The target was a GFA family protein from an unclassified Defluviimonas.

Target sequence: MRYEAEVFLHNGYICPCTICQRSTGQPAEITVLIRAGTLRYLKDEPKYYVSSADGKRGFCGTCRSRIVWQALRPDDDWLTNLTVGTLDRPGEVRVTRHIYADTQLP

Starting nanobody, numbered sequentially: EVQLVESGGGLVQPGGSLRLSCAASGRTSSIDGMAWFRQAPGQEREFVAGIAIIVGKILYADSVRGRFTNSRDNSKNTLYLQMNSLRAEDTAVYYCAALAPLYYKSLRNRDDYNYWGQGTLVTVSS

Predicted complex (target, then binder):
Amino acid sequence: MRYEAEVFLHNGYICPCTICQRSTGQPAEITVLIRAGTLRYLKDEPKYYVSSADGKRGFCGTCRSRIVWQALRPDDDWLTNLTVGTLDRPGEVRVTRHIYADTQLP
Amino acid sequence: EVQLVESGGGLVQPGGSLRLSCAASGRTSSIDGMAWFRQAPGQEREFVAGIAIIVGKILYADSVRGRFTNSRDNSKNTLYLQMNSLRAEDTAVYYCAALAPLYYKSLRNRDDYNYWGQGTLVTVSS
Repeated sequence: MRYEAEVFLHNGYICPCTICQRSTGQPAEITVLIRAGTLRYLKDEPKYYVSSADGKRGFCGTCRSRIVWQALRPDDDWLTNLTVGTLDRPGEVRVTRHIYADTQLP
Repeated sequence: EVQLVESGGGLVQPGGSLRLSCAASGRTSSIDGMAWFRQAPGQEREFVAGIAIIVGKILYADSVRGRFTNSRDNSKNTLYLQMNSLRAEDTAVYYCAALAPLYYKSLRNRDDYNYWGQGTLVTVSS
């Protein structure tokens, strides 16, 4: 799986919701907002599943890494986040958004 | 905490114009979306226009597209709604709302909004 996108490096998110916990097997999922329309898959495309009423999650069919979250409604197609661990330089992302904190682990 | 204060409502004749303002204060760096909703008597609060602040995406309800313009002054944390070609059906209390953060949420869904203003009344009557 290879991809390219323009990311907003200061719009990193940490989400400890139960869907994010289960989909990653970790205490939280860390993602980054991308500029709409700039995501291109260069080799394979992710496999998707509808993970909630509002969104679908994509994963690599080969290695099973979670790659992307994308809003389902066409009007919200601009709202797309990539998992930080699958970026070439994940350390450049600044996490500035902490969402759904009510389910975070101690 | 974010506070939202609407202004600019009033009485206007059909075909007229009004400009609404919504000033945001407090922890405004935490908001990722802002929107206008409206509620006519006996009706549910409905989406009018919204903006995703970081990406700059603007959405409109179909009933106002082409007549209303949503815009934001980032330096003043103020959302504007320019309402032109007003009709009697536009009569409502207009509410400003703010979303923080946008991830897993929709600009159109009133139930996703964290912060609300008290509203400003717009009356379109001859």

All structures and binding outcomes described here were predicted computationally, not measured.

## Design 1

Where S29I and D32P were made in CDR1, the binder's predicted affinity slipped. Neither this variant nor the starting nanobody could be placed reliably on the target, so contacts could not explain the decline.

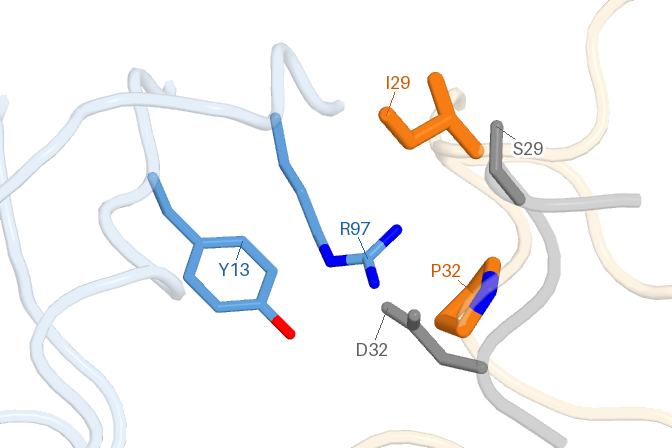
D32P and S29I near target Tyr13 and Arg97, with old side chains in gray, new ones in orange and target residues in blue. Here and below, any dashes link polar atoms that lie close in one sampled model; the discussion ignores those that don't recur across predictions.

## Design 2

Judged against the starting nanobody, the K57Q/L59Y variant's modelled hold on the target was looser. The mutations removed a positive charge from CDR2 and added an aromatic ring, but the binding geometry remained uncertain.

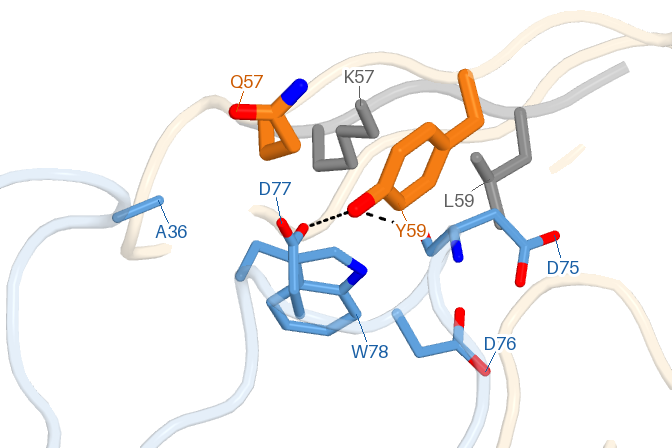
K57Q and L59Y with target Asp75, Asp76, Asp77 and Trp78.

## Design 3

Given I31Y in CDR1 and Y103N in CDR3, the model expected essentially unaltered binding. Adding a ring to one loop while removing one from another yielded no well-defined complex, and the starting sequence was retained.

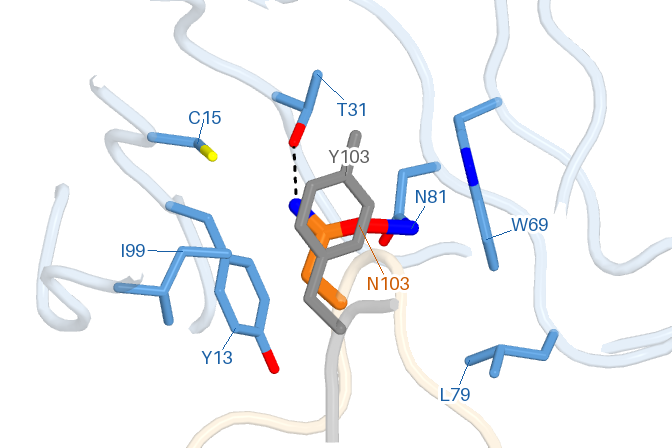
Y103N with target Tyr13, Trp69 and Ile99.

## Design 4

The D32S/P101N variant was predicted to bind less strongly. It lacked an acidic group in CDR1 and a backbone-restraining proline in CDR3, although no dependable structure linked either loss to the result.

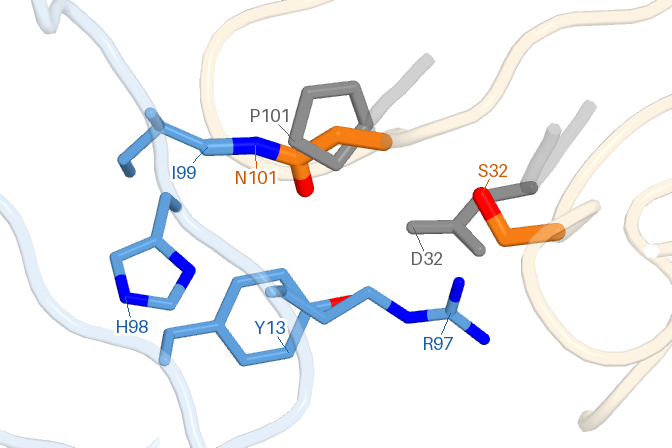
D32S and P101N near target Tyr13, Arg97 and Ile99.

## Design 5

The S30L and L107D mutations compromised computed affinity for the target. CDR1 gained a hydrophobic side chain and CDR3 exchanged one for a charge, but their contacts could not be assigned.

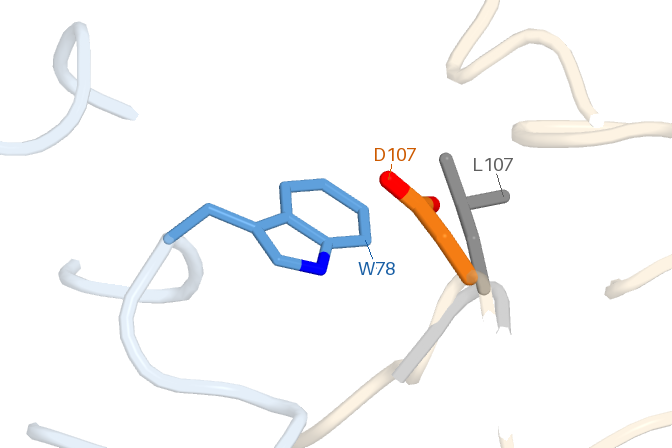
L107D beside target Trp78, with the previous binder superimposed on the new pose.

## Design 6

Where Y103R and Y104S were made in CDR3, predicted affinity climbed, and this became the best design so far. A credible complex now emerged. Binder Arg103 formed a salt bridge with target Glu29 and lay against Trp69 and Ile99, though close to the target's like-charged Arg57. Binder Ser104 contacted target Asp54 and hydrogen-bonded to Tyr100. The new charge pair, the smaller residue at 104, or both may have helped the loop settle.

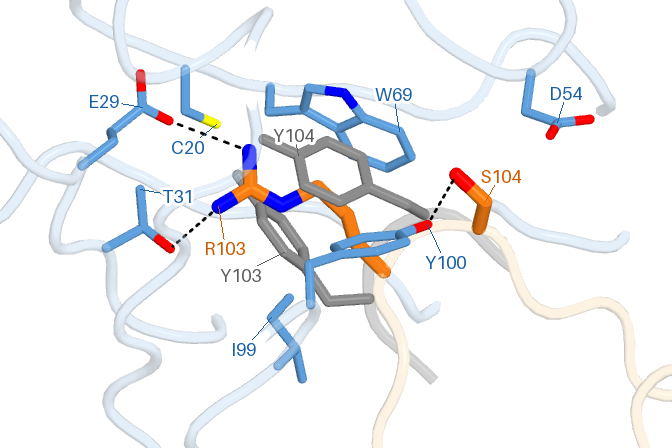
Y103R and Y104S with target Glu29, Asp54, Trp69 and Tyr100.

## Design 7

Judged against the best design so far, the R103N/L107I variant's modelled hold was looser, and its placement became uncertain. In CDR3, a short, neutral asparagine could not reproduce the salt bridge to target Glu29, while branching at binder position 107 may have disturbed packing against target Trp78.

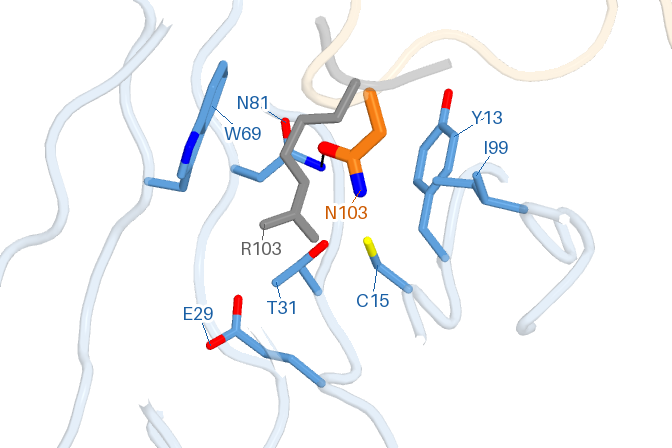
R103N with target Glu29, Trp69 and Ile99.

## Design 8

Given V55W and R108H, the model expected greatly diminished binding and found no reliable complex. Val55 in CDR2 had nestled among target Phe8, Leu33 and Trp78, where tryptophan was possibly too large. Arg108 in CDR3 had formed a salt bridge with target Asp75, which a mostly neutral histidine would replace poorly.

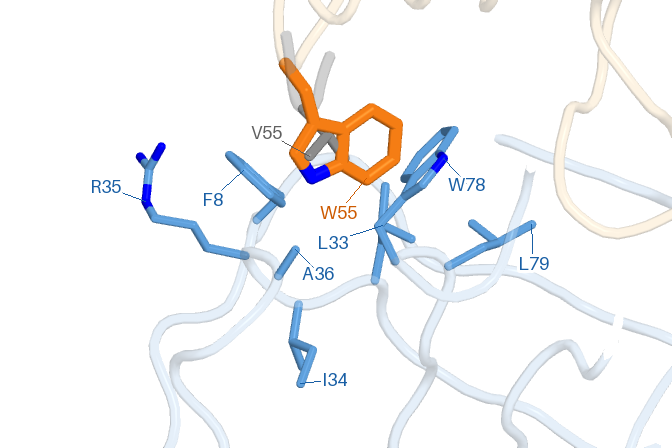
V55W among target Phe8, Leu33 and Trp78.

## Design 9

The L99R/K105R variant probably bound less strongly, according to the model, and its orientation was unresolved. In CDR3, Leu99 had rested on target Trp78, whereas Lys105 had only grazed the target. A charge in place of the hydrophobic contact seemed the likelier cause.

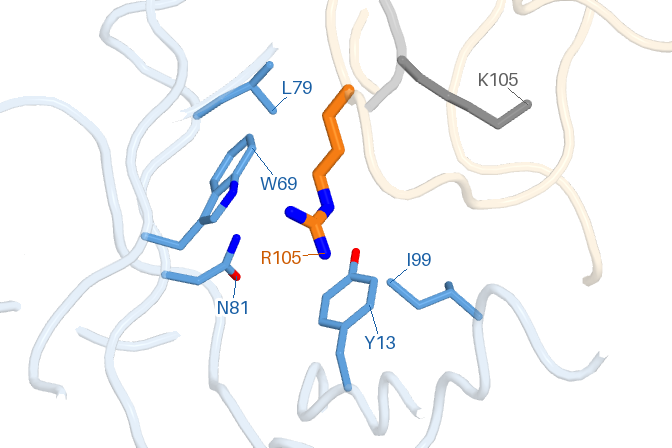
K105R near target Trp69, Leu79 and Ile99.

## Design 10

The D32E and R103Y mutations spared predicted affinity but were not carried forward. Binder Glu32 kept the aspartate's hydrogen bond to target Tyr13 and salt bridge to Arg97. Binder Tyr103 replaced the salt bridge to target Glu29 with a hydrogen bond and extended its packing to Tyr13, Thr31 and Asn81. A charge at 103 thus appeared dispensable, suggesting that Y104S had contributed in design 6.

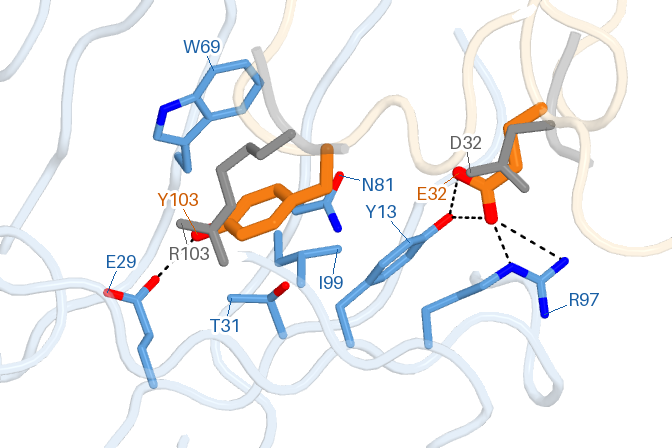
D32E and R103Y with target Tyr13, Glu29, Trp69 and Arg97.

## Design 11

Where A52W and K57M were made in CDR2, predicted affinity fell sharply and no clear binding mode remained. Both original residues had contacted target Trp78, and binder Lys57 had also paired with target Asp77. Crowding at position 52 and loss of the charge were both plausible causes.

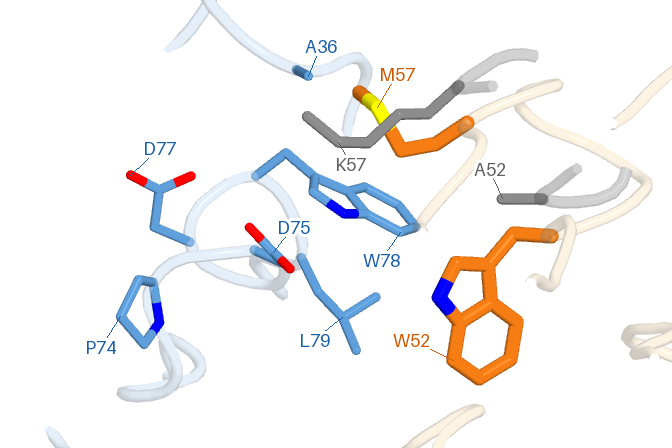
A52W and K57M near target Asp75, Asp77 and Trp78.

## Design 12

Judged against design 6, the R103W/S104Q variant's modelled hold was firmer, and both mutations were kept. Binder Trp103 gave up the salt bridge but spread across target Tyr13, Cys15, Glu29, Thr31, Trp69, Asn81 and Ile99. Its broad, neutral ring likely suited this partly aromatic surface and avoided repulsion from target Arg57. Binder Gln104 hydrogen-bonded to that arginine and touched target Trp69, replacing the serine's contacts with target Asp54 and Tyr100. Elsewhere, binder Lys57 lost its salt bridge, which was apparently not essential.

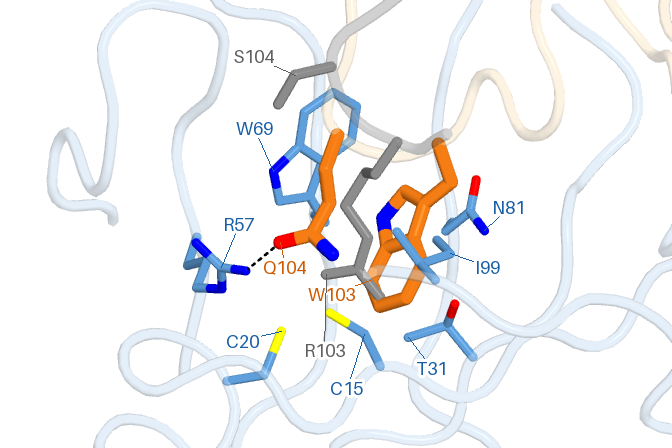
R103W and S104Q with target Cys15, Arg57, Trp69 and Ile99.

## Design 13

Given S30R in CDR1 and L59A in CDR2, the model expected improved binding, making this the best design so far. The contacts did not explain the gain. Binder position 30 lost a backbone hydrogen bond to target Arg97, while position 59 gave up packing against target Trp78 and merely brushed Asp76.

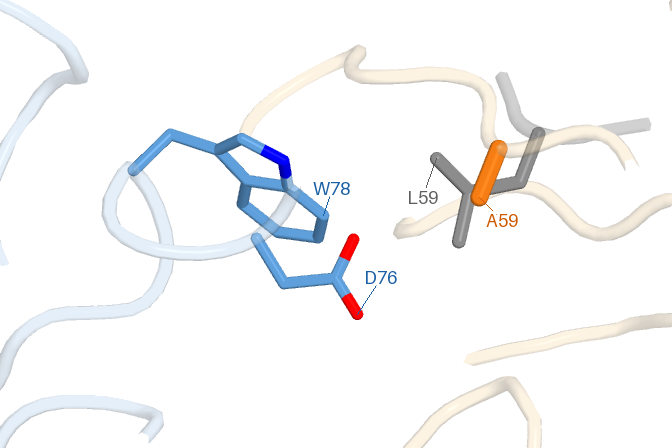
L59A beside target Asp76 and Trp78.

## Design 14

The S29T/P101A variant was predicted to bind more strongly and was carried forward. Position 29 in CDR1 stayed in only marginal contact with target Arg97. Ala101 in CDR3 kept the proline's packing against target Tyr13 and Ile99 and added Arg97. Binder Asp32 also gained packing against target Tyr13, and binder Trp103 reached target Cys20, so removing the proline may have allowed a closer fit.

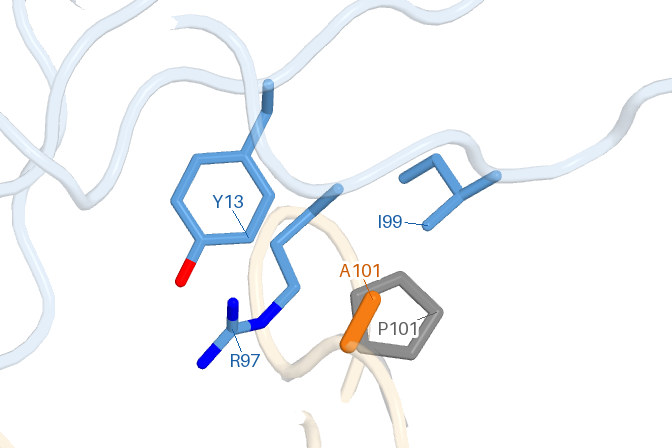
P101A with target Tyr13, Arg97 and Ile99.

## Design 15

The D32W and K57V mutations severely compromised computed affinity and left the complex ill-defined. Binder Asp32 had hydrogen-bonded to target Tyr13 and paired with Arg97, a role for which a bulky, uncharged ring seemed unsuited. The shorter valine in CDR2 may also have lost the lysine's contact with target Trp78.

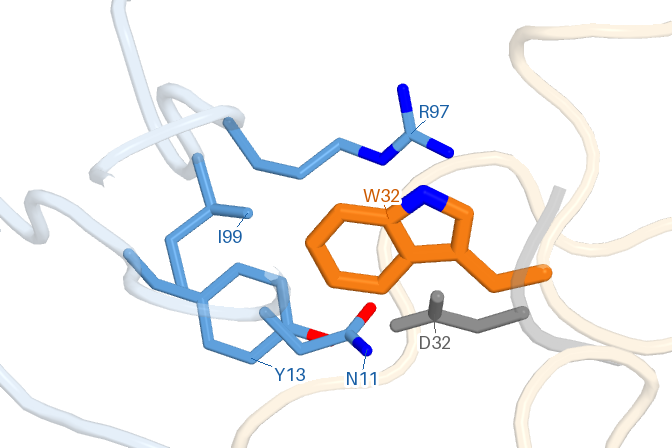
D32W near target Asn11, Tyr13 and Arg97.

## Design 16

Where W103Y and K105R were made in CDR3, predicted affinity slipped. Binder Tyr103 hydrogen-bonded to target Glu29 but lacked the tryptophan's contacts with target Cys15 and Cys20. Binder Arg105 only skimmed target Tyr100, against which the lysine had packed. Reduced packing at either site could have accounted for the decline.

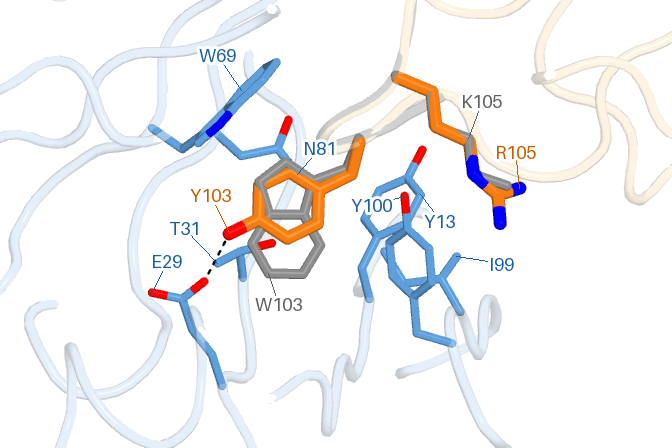
W103Y and K105R with target Glu29, Trp69 and Tyr100.

## Design 17

Judged against the best design so far, the W103R/L107Y variant's modelled hold was far looser, with no trustworthy placement. The mutations removed the broad ring of binder Trp103 and enlarged binder Leu107, which had lain against target Trp78. Because Arg103 had supported a defined complex in design 6, crowding at 107 may have added to the loss.

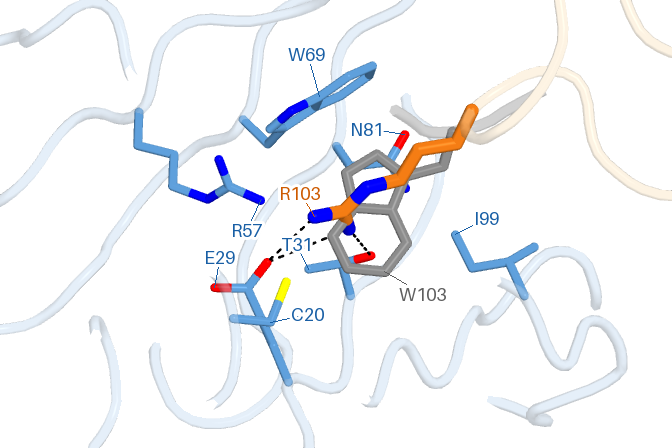
W103R with target Glu29, Arg57 and Trp69.

## Design 18

Given W103Y and R108P in CDR3, the model expected greatly diminished binding. Binder Tyr103 again missed the target's Cys15 and Cys20. Binder Pro108 lost the arginine's salt bridge to target Asp76 and its packing against the like-charged Arg73. The drop exceeded that in design 16, which shared W103Y, suggesting a cost from the lost bridge or the constrained backbone.

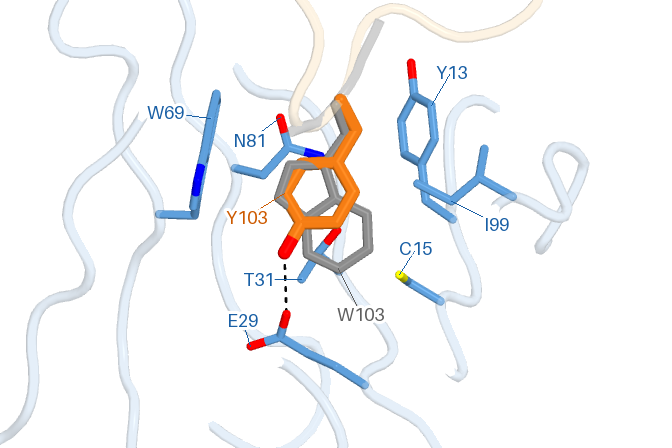
W103Y with target Tyr13, Cys15, Glu29 and Trp69.

## Final design and target preferences

Design 14 was the best overall, carrying S29T, S30R, L59A, P101A, Y103W and Y104Q. Its predicted binding was far better than that of the starting nanobody, and its interface was modelled with moderate confidence.

Final sequence: EVQLVESGGGLVQPGGSLRLSCAASGRTTRIDGMAWFRQAPGQEREFVAGIAIIVGKIAYADSVRGRFTNSRDNSKNTLYLQMNSLRAEDTAVYYCAALAALWQKSLRNRDDYNYWGQGTLVTVSS

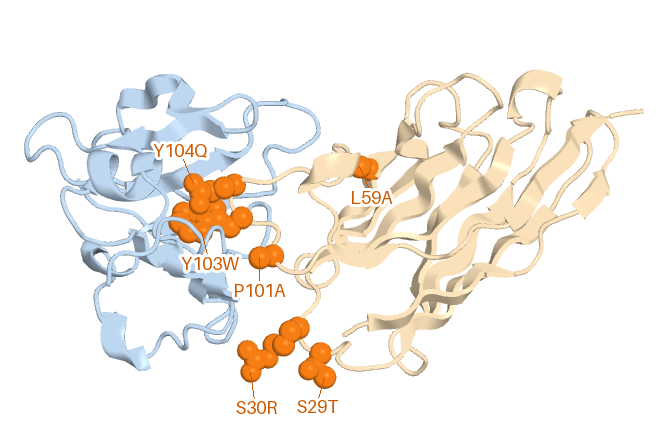
The final complex, with the target in pale blue, the binder in pale orange and side chains differing from the start as orange spheres.

The predictions favored a large aromatic residue at binder position 103, with tryptophan covering the target surface around Tyr13, Cys15, Trp69 and Ile99. Beside it, they favored a small residue at 101 and a neutral hydrogen-bonding residue at 104, facing target Arg57. An acidic side chain at binder position 32 suited target Tyr13 and Arg97, and arginine at binder position 108 complemented target Asp75 or Asp76.

Target Trp78 formed a second center of packing, surrounded by binder Ala52, Val55, Lys57, Leu102 and Leu107, where small or aliphatic side chains were favored. The predictions argued against bulky rings at binder positions 52, 55 and 107, loss of the acid at 32, and histidine or proline at 108. Because mutations were always made in pairs, these preferences for individual positions remained inferences.